Scientist: The target is a response regulator transcription factor from Cytophagales: MKNILIIEDDRLISSLLNFRLKKDGYHVTMAEDGLTGMDAIDASEPDLIITDVMIPFKTGIEIINHARKVYPKVPIIVLSSLGEEESTVMEAFNLGVSDFVPKPFNPNELAVRVRRLINN

The starting minibinder is: SQAERDEAIEAEIAKLLQAASALLKRLAADPGGRHRGELRRIRRRIQRRLEKIPERDVPEDFKPWYRLLWRSMEEARRQ

In silico complex, binder last:
């Protein structure tokens, strides 16, 4: 069973993701801020990470950087809002994120991207 | 197919929920009403799209999100 870690402080968004991904048979771990997200990366051994860029206590860039140190090959999907700075997007790509998904997102399209990345 | 129609309805509801959540956050951040006209137009746009989806068309396990969306739109209208 594959494990997906969701790092997202918006409970509506995390609930939608949890619902959709559990339908595909994944185990889902959710963290609501950057500190618990960092702990979950260390503790849960995720097969894929979905993280927001703007979360409390740690930036998404800090999350990505930490995840890459601990799990060099685990796919990372970033959820982004409109107006995200180009420099932040470029930094995330340079750290090796696998995909950016803008909000609002279609959960079915996100699930397709997850399936492709997690099975590669 | 029915599965494709169900997924399309779920996706539309999910996108409307995300828009409604963002709207409620913007309303809470605008106590002086500086953006009231714009926020009201966004609310009406979401409302019109929601009204095109009868509850009977919503898959049973997704109906709680559909009902949450209606409650969110009611809250947005009152603000």
């Amino acid at each position: 069973m594959k494990n997906i870690l969701i790092i997202e402080d918006d409970r509506l968004i995390s609930s939608l993701l949890n619902f959709r991904l559990k339908k595909d048979g994944y185990h889902v771990t959710m963290a609501e801020d950057g500190l618990t997200g960092m702990d979950a990366i260390d503790a849960s051994e995720p097969d894929l990470i979905i993280t927001d860029v703007m979360i409390p206590f740690k930036t998404g860039i800090e999350i990505i950087n930490h995840a890459r140190k601990v799990y060099p090959k685990v796919p990372i999907i970033v959820l982004s809002s409109l107006g995200e700075e180009e420099s932040t997007v470029m930094e995330a790509f340079n750290l090796g994120v696998s995909d950016f998904v803008p909000k609002p997102f279609n959960p079915n399209e996100l699930a397709v991207r997850v399936r492709r990345l997690i099975n590669n | 197919s029915q599965a494709e129609r169900d997924e399309a309805i779920e996706a539309e509801i999910a996108k409307l929920l995300q828009a409604a959540s963002a709207l409620l956050k913007r309303l809470a951040a605008d106590p002086g009403g500086r953006h009231r006209g714009e926020l009201r137009r966004i609310r009406r746009r979401i409302q019109r799209r929601l009204e095109k989806i009868p509850e009977r068309d919503v898959p049973e396990d997704f109906k709680p999100w559909y009902r949450l969306l209606w409650r969110s739109m009611e809250e947005a209208r009152r603000q």

Colleague: All structures and binding changes here are computational predictions, not measurements.

Scientist: What does Q18->N do to the binder in the first trial?

Colleague: Predicted affinity decreases sharply. Q18, on the binder's first helix, rests against target loop residues P104 and F105 and hydrogen-bonds to the F105 backbone. With asparagine, no reliable binding arrangement emerges. It has the same amide on a side chain one carbon shorter, so lost reach is a plausible cause.

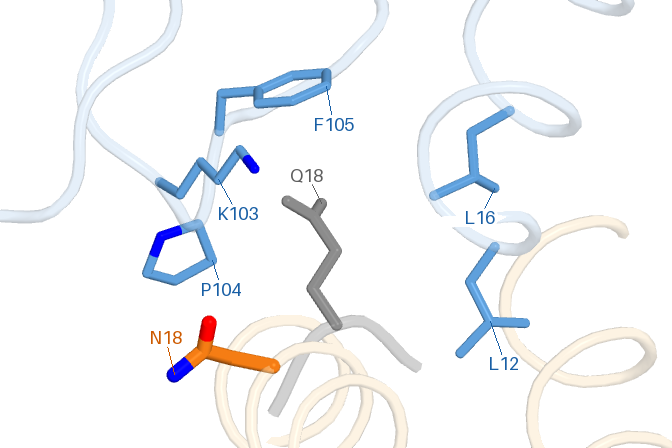
Q18->N near target L12, L16, K103, P104 and F105, with the old side chain gray, the new one orange and target residues blue. Only one of the repeated predictions is pictured each time, with dashes for its possible hydrogen bonds; the text goes by what most predictions agree on, which may be fewer bonds.

Scientist: Back on the starting design, what about L17->V/F62->A?

Colleague: That gives a large predicted gain and becomes the best design so far. Both smaller side chains keep their partners: V17 meets target L12, and A62, on the third helix, meets target F19. Binder E10 now also reaches F19, and binder S21 reaches target I13, although binder K25 approaches the similarly positive target K103. Less bulk may let the helices settle more snugly, but neither mutation can be credited alone.

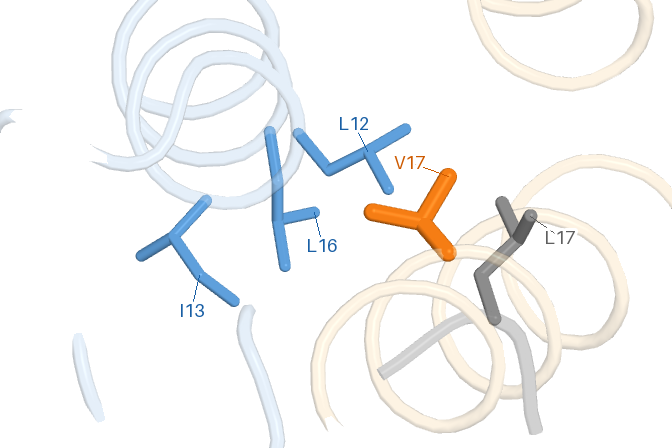
L17->V beside target L12, I13 and L16.

Scientist: With those carried forward, how does V17->H/L69->I fare?

Colleague: It is computed to be strongly unfavorable. Beforehand, binder V17 sits against target L12 and binder L69 grazes it; afterward, the binder cannot be placed with confidence. A larger, polar histidine may suit that leucine poorly, though the branched isoleucine could also contribute.

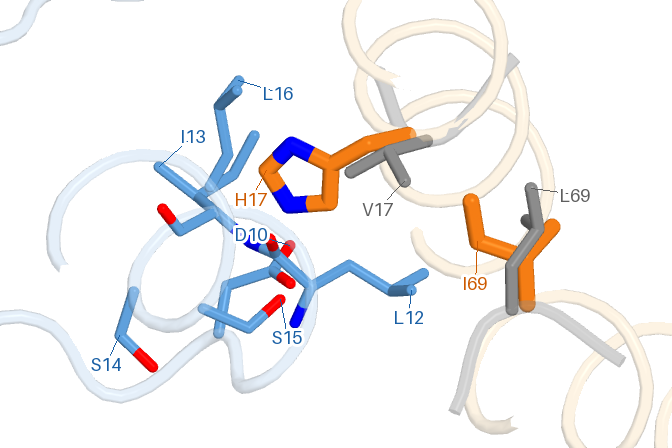
V17->H/L69->I overlaid on the earlier pose, with target D10 and L12 through L16.

Scientist: And E10->V in the first helix?

Colleague: Predicted affinity decreases. Binder E10 does two jobs, lying against target F19 and forming a salt bridge with target K23. Valine preserves the contact with the ring but has no charge to offer the lysine, which probably explains the loss. E10 stays.

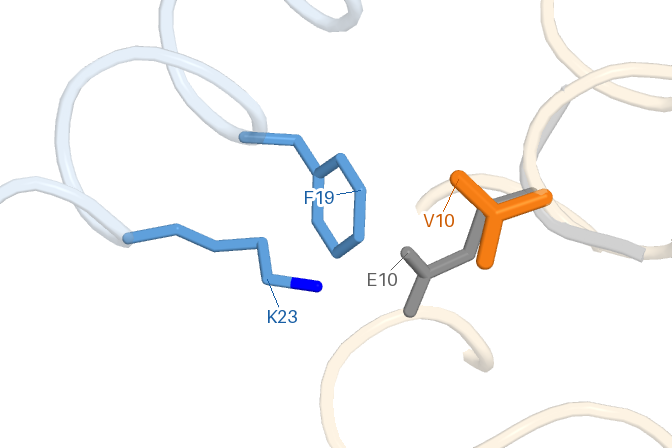
E10->V with target F19 and K23.

Scientist: What happens with S21->F?

Colleague: There is a large predicted loss. Binder S21 hydrogen-bonds to target D10 while nestling against target L12 and I13. The phenylalanine variant has no dependable bound structure. Its ring cannot replace the hydroxyl's hydrogen bond and is probably too big for the space, even with hydrophobic neighbors.

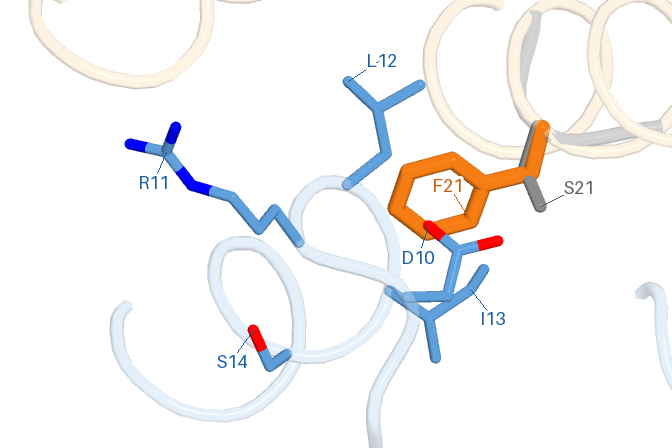
S21->F superimposed on the earlier pose, with target D10 through S14.

Scientist: How about A14->I/A62->L?

Colleague: Predicted affinity falls steeply, so both alanines stay. Binder A14 touches target P107, and isoleucine adds target L16, while position 62 stays on target F19. Elsewhere, however, binder E10 loses target F19, binder L68 loses target R11, and binder S72 loses target L12. The added bulk may prop the helices away from the surface, though the two mutations' effects cannot be separated.

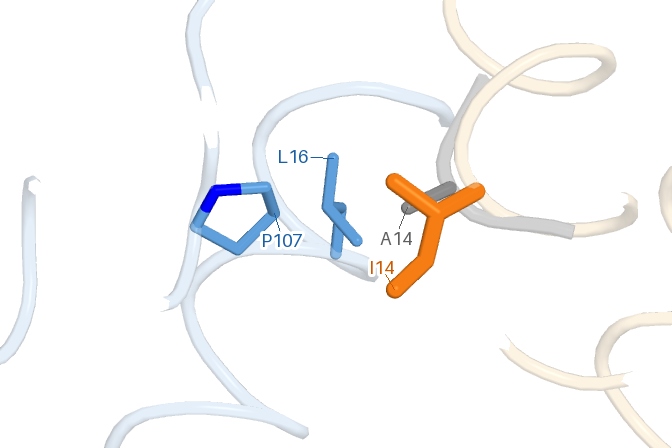
A14->I next to target L16 and P107.

Scientist: What comes of D61->N/L68->M in the third helix?

Colleague: The pair is computed to be highly unfavorable. Binder residue 61 moves from target F19 to K23, and residue 68 trades target R11 for S15 while keeping L12. Binder Q18, P64 and W65 gain contacts with target I13, F19 and P107, respectively. But binder E10 and A62 both leave F19, and the salt bridge from E10 to K23 breaks. Those losses may outweigh the new contacts.

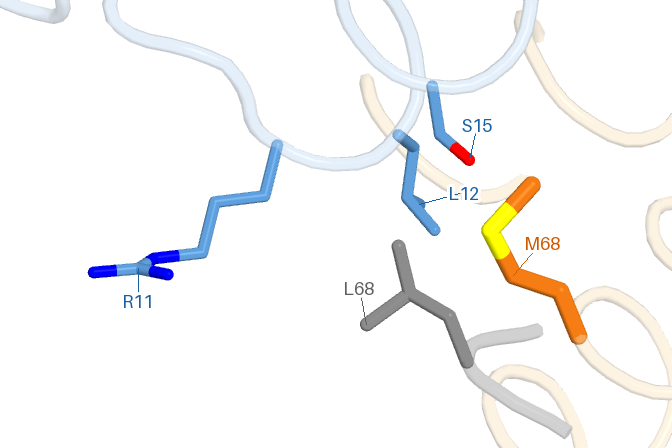
L68->M with target R11, L12 and S15.

Scientist: What does Q18->N do when applied to the best design so far?

Colleague: It brings a predicted loss here too. Binder Q18 lies against target L16, P104 and F105. Asparagine keeps the hydrogen bond to the F105 backbone but packs only against P104, and binder K25 loses its salt bridge with target D10. This suggests that glutamine's length matters even when a shorter amide can make the same hydrogen bond.

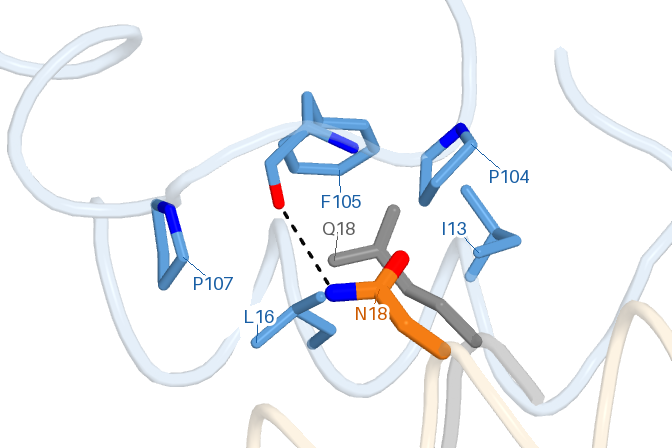
Q18->N among target I13, L16, P104, F105 and P107.

Scientist: And the trial with W65->F/L68->T?

Colleague: Predicted affinity increases, making this the best design so far. Binder W65 covers target S15, L16 and F19 and hydrogen-bonds to S15. Phenylalanine covers the same residues without that bond. Binder residue 68, now threonine, shifts from target R11 and L12 to S15. Smaller side chains may fit this target helix better, and the tryptophan's hydrogen bond appears dispensable, but either mutation could be responsible for the gain.

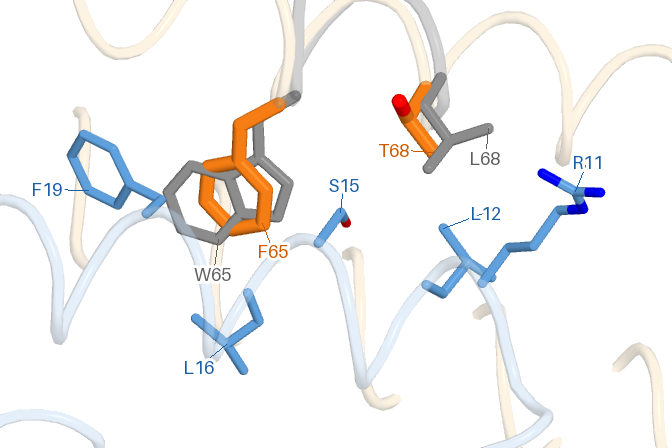
W65->F/L68->T alongside target R11, L12, S15, L16 and F19.

Scientist: Keeping that pair, what does L27->P/S72->L do?

Colleague: It is computed to be unfavorable. Binder position 27 makes no lasting target contact either way, and L72 only brushes target L12, where serine sat closely. Binder A14 gains target L16 and P107, and binder K15 gains target N106, but binder S21 loses its packing against target L12 and I13. Proline tends to disrupt helices and might shift this one, though the bulkier L72 could also move the binder.

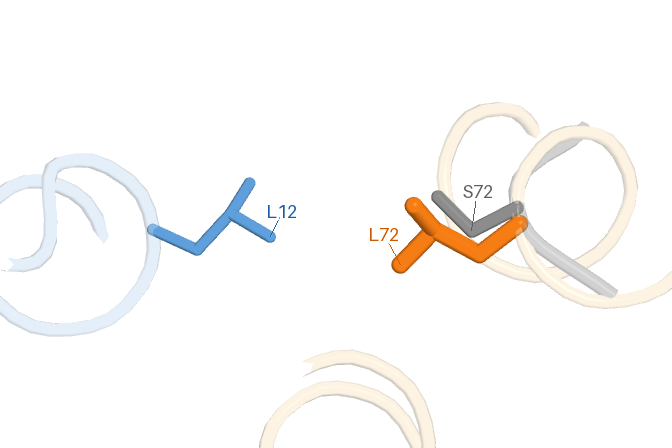
S72->L near target L12, with the old binder laid onto the new pose.

Scientist: What is the result for E10->D/K25->R?

Colleague: Predicted affinity decreases greatly. Binder E10 starts out against target F19 and paired with target K23, while binder K25 lies near target K103. The variant's placement is too uncertain to read new contacts. Both charges are conserved, so geometry may matter: aspartate might fall short of K23, or the larger arginine might sit badly beside K103.

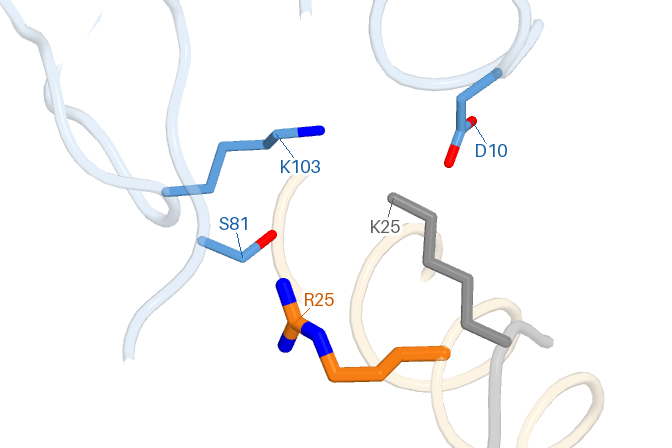
K25->R overlaid on the earlier pose, with target D10, S81 and K103.

Scientist: How does A14->V/D61->Y compare?

Colleague: It produces a large predicted loss. Both positions go from glancing to fuller contact, valine with target L16 and P107, and tyrosine with target F19. Meanwhile, binder Q18 stops packing against target F105. As with isoleucine, extra bulk at position 14 may disturb the surrounding fit, but both trials include a second mutation, so that remains an inference.

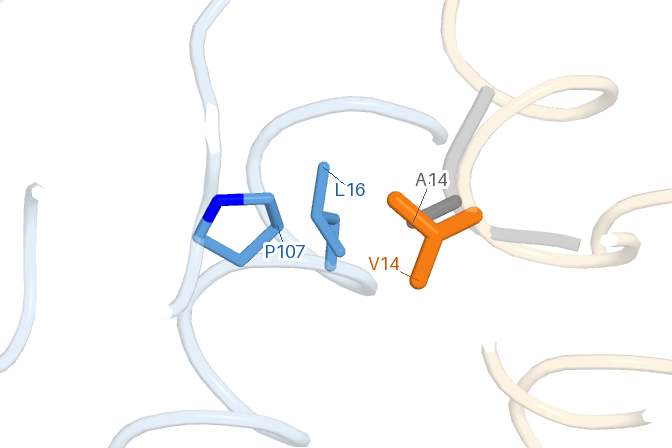
A14->V beside target L16 and P107.

Scientist: And E7->L/D61->L?

Colleague: Predicted affinity is essentially unchanged, and the pair is not kept. Binder E7 has no consistent partner at this stage, and leucine there just skims target K23. Binder L61 rests on target F19 and K23, whereas aspartate only grazed F19. The added contact brings no evident benefit, and the contacts alone do not explain why.

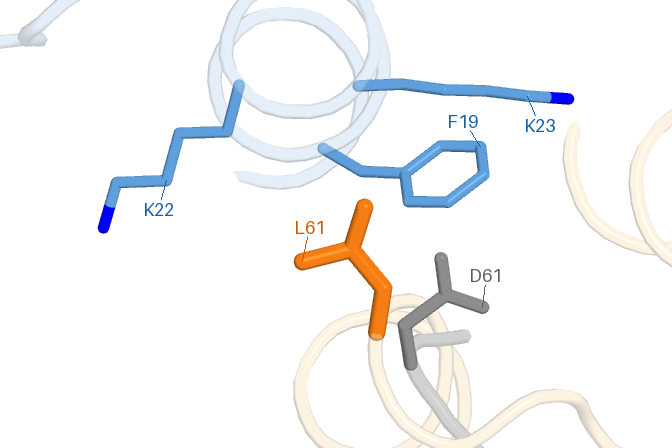
D61->L with target F19, K22 and K23.

Scientist: What about S21->T?

Colleague: That is computed to be very unfavorable. Threonine retains a hydroxyl, yet it loses serine's hydrogen bond to target D10 and its close fit against target L12 and I13, merely brushing D10 and L12. Binder A14 and D61 gain contact, while binder A62 leaves target F19 and binder T68 leaves target S15. Together with the phenylalanine result, this suggests a site too tight for even one more methyl group.

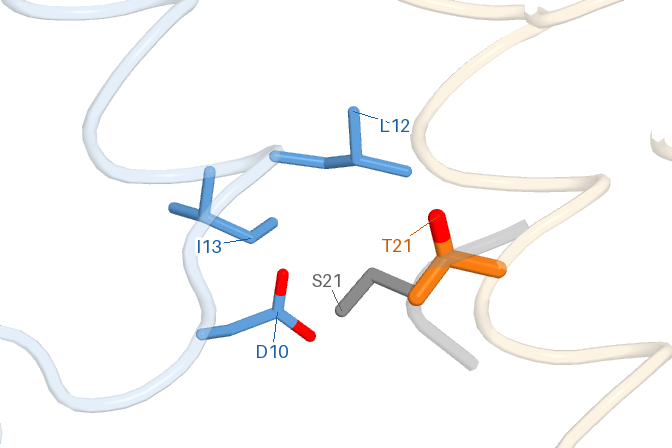
S21->T near target D10, L12 and I13.

Scientist: How does F65->L turn out?

Colleague: There is a predicted gain, and it becomes the best design so far. Leucine keeps phenylalanine's contacts with target S15, L16 and F19. Binder A14 now settles against target L16 and P107, and binder V17 reaches L16, although binder T68 loses S15. An aromatic ring is evidently unnecessary here, and the smaller hydrophobic side chain may let the first helix come closer.

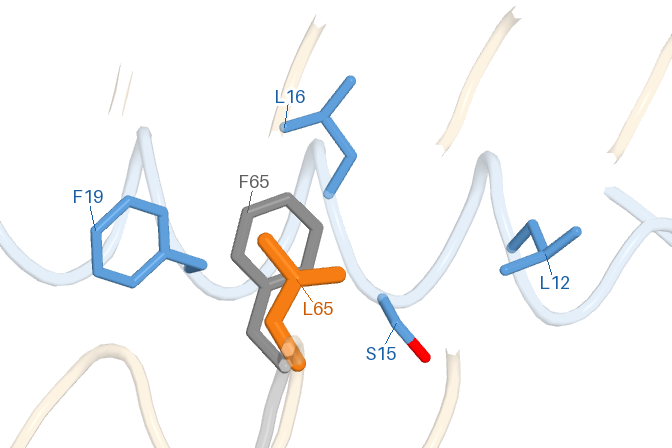
F65->L among target L12, S15, L16 and F19.

Scientist: With L65 in place, what does A20->G/L24->M do?

Colleague: Computed affinity stays about level, so neither mutation is carried forward. Both binder positions touch target L12 only lightly, before and after. They probably lie at the rim of the interface, where these substitutions matter little.

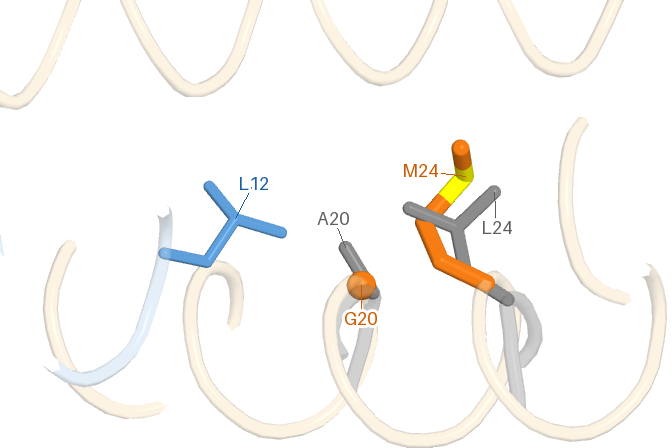
A20->G/L24->M beside target L12.

Scientist: Which design is best overall?

Colleague: The one carrying L17->V/F62->A/W65->L/L68->T, which has a confidently modelled interface and a large predicted gain over the start: SQAERDEAIEAEIAKLVQAASALLKRLAADPGGRHRGELRRIRRRIQRRLEKIPERDVPEDAKPLYRTLWRSMEEARRQ

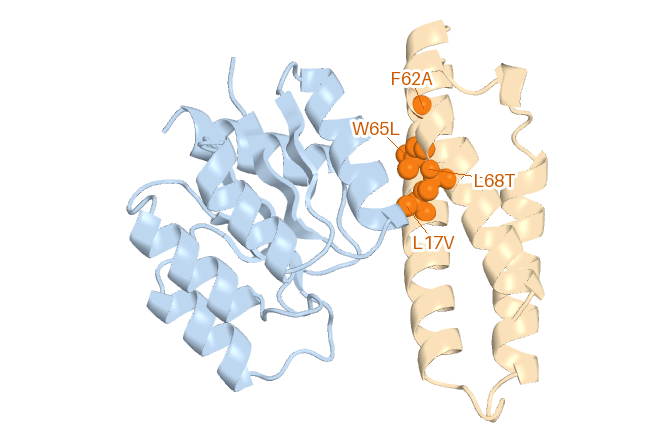
The whole final complex, with the target pale blue, the binder pale orange and side chains that differ from the start as orange spheres.

Scientist: So what does this target want from a binder?

Colleague: The predictions favor compact hydrophobic side chains against the target helix bearing L12, L16 and F19. On the binder, that means alanine at 14 and 62, valine at 17 and leucine at 65, with L69 and S72 also meeting target L12. Of these, only position 65 is changed on its own, and there leucine is preferred to phenylalanine.

Around that patch, they favor polar residues of suitable length and charge: binder E10 to pair with target K23, binder Q18 to reach the target loop at P104 and F105, and a small binder S21 to hydrogen-bond with target D10. In the final model, binder K25 and D61 add salt bridges to target D10 and K23, respectively.

They argue against enlarging binder S21, shortening Q18 or swapping E10 for an uncharged valine. Less certainly, because the mutations come in pairs, they discourage bulk at 14 and 62, histidine at 17 and proline in the first helix. A larger side chain can gain contacts of its own while others are lost, so judge each mutation by the fit of the whole interface.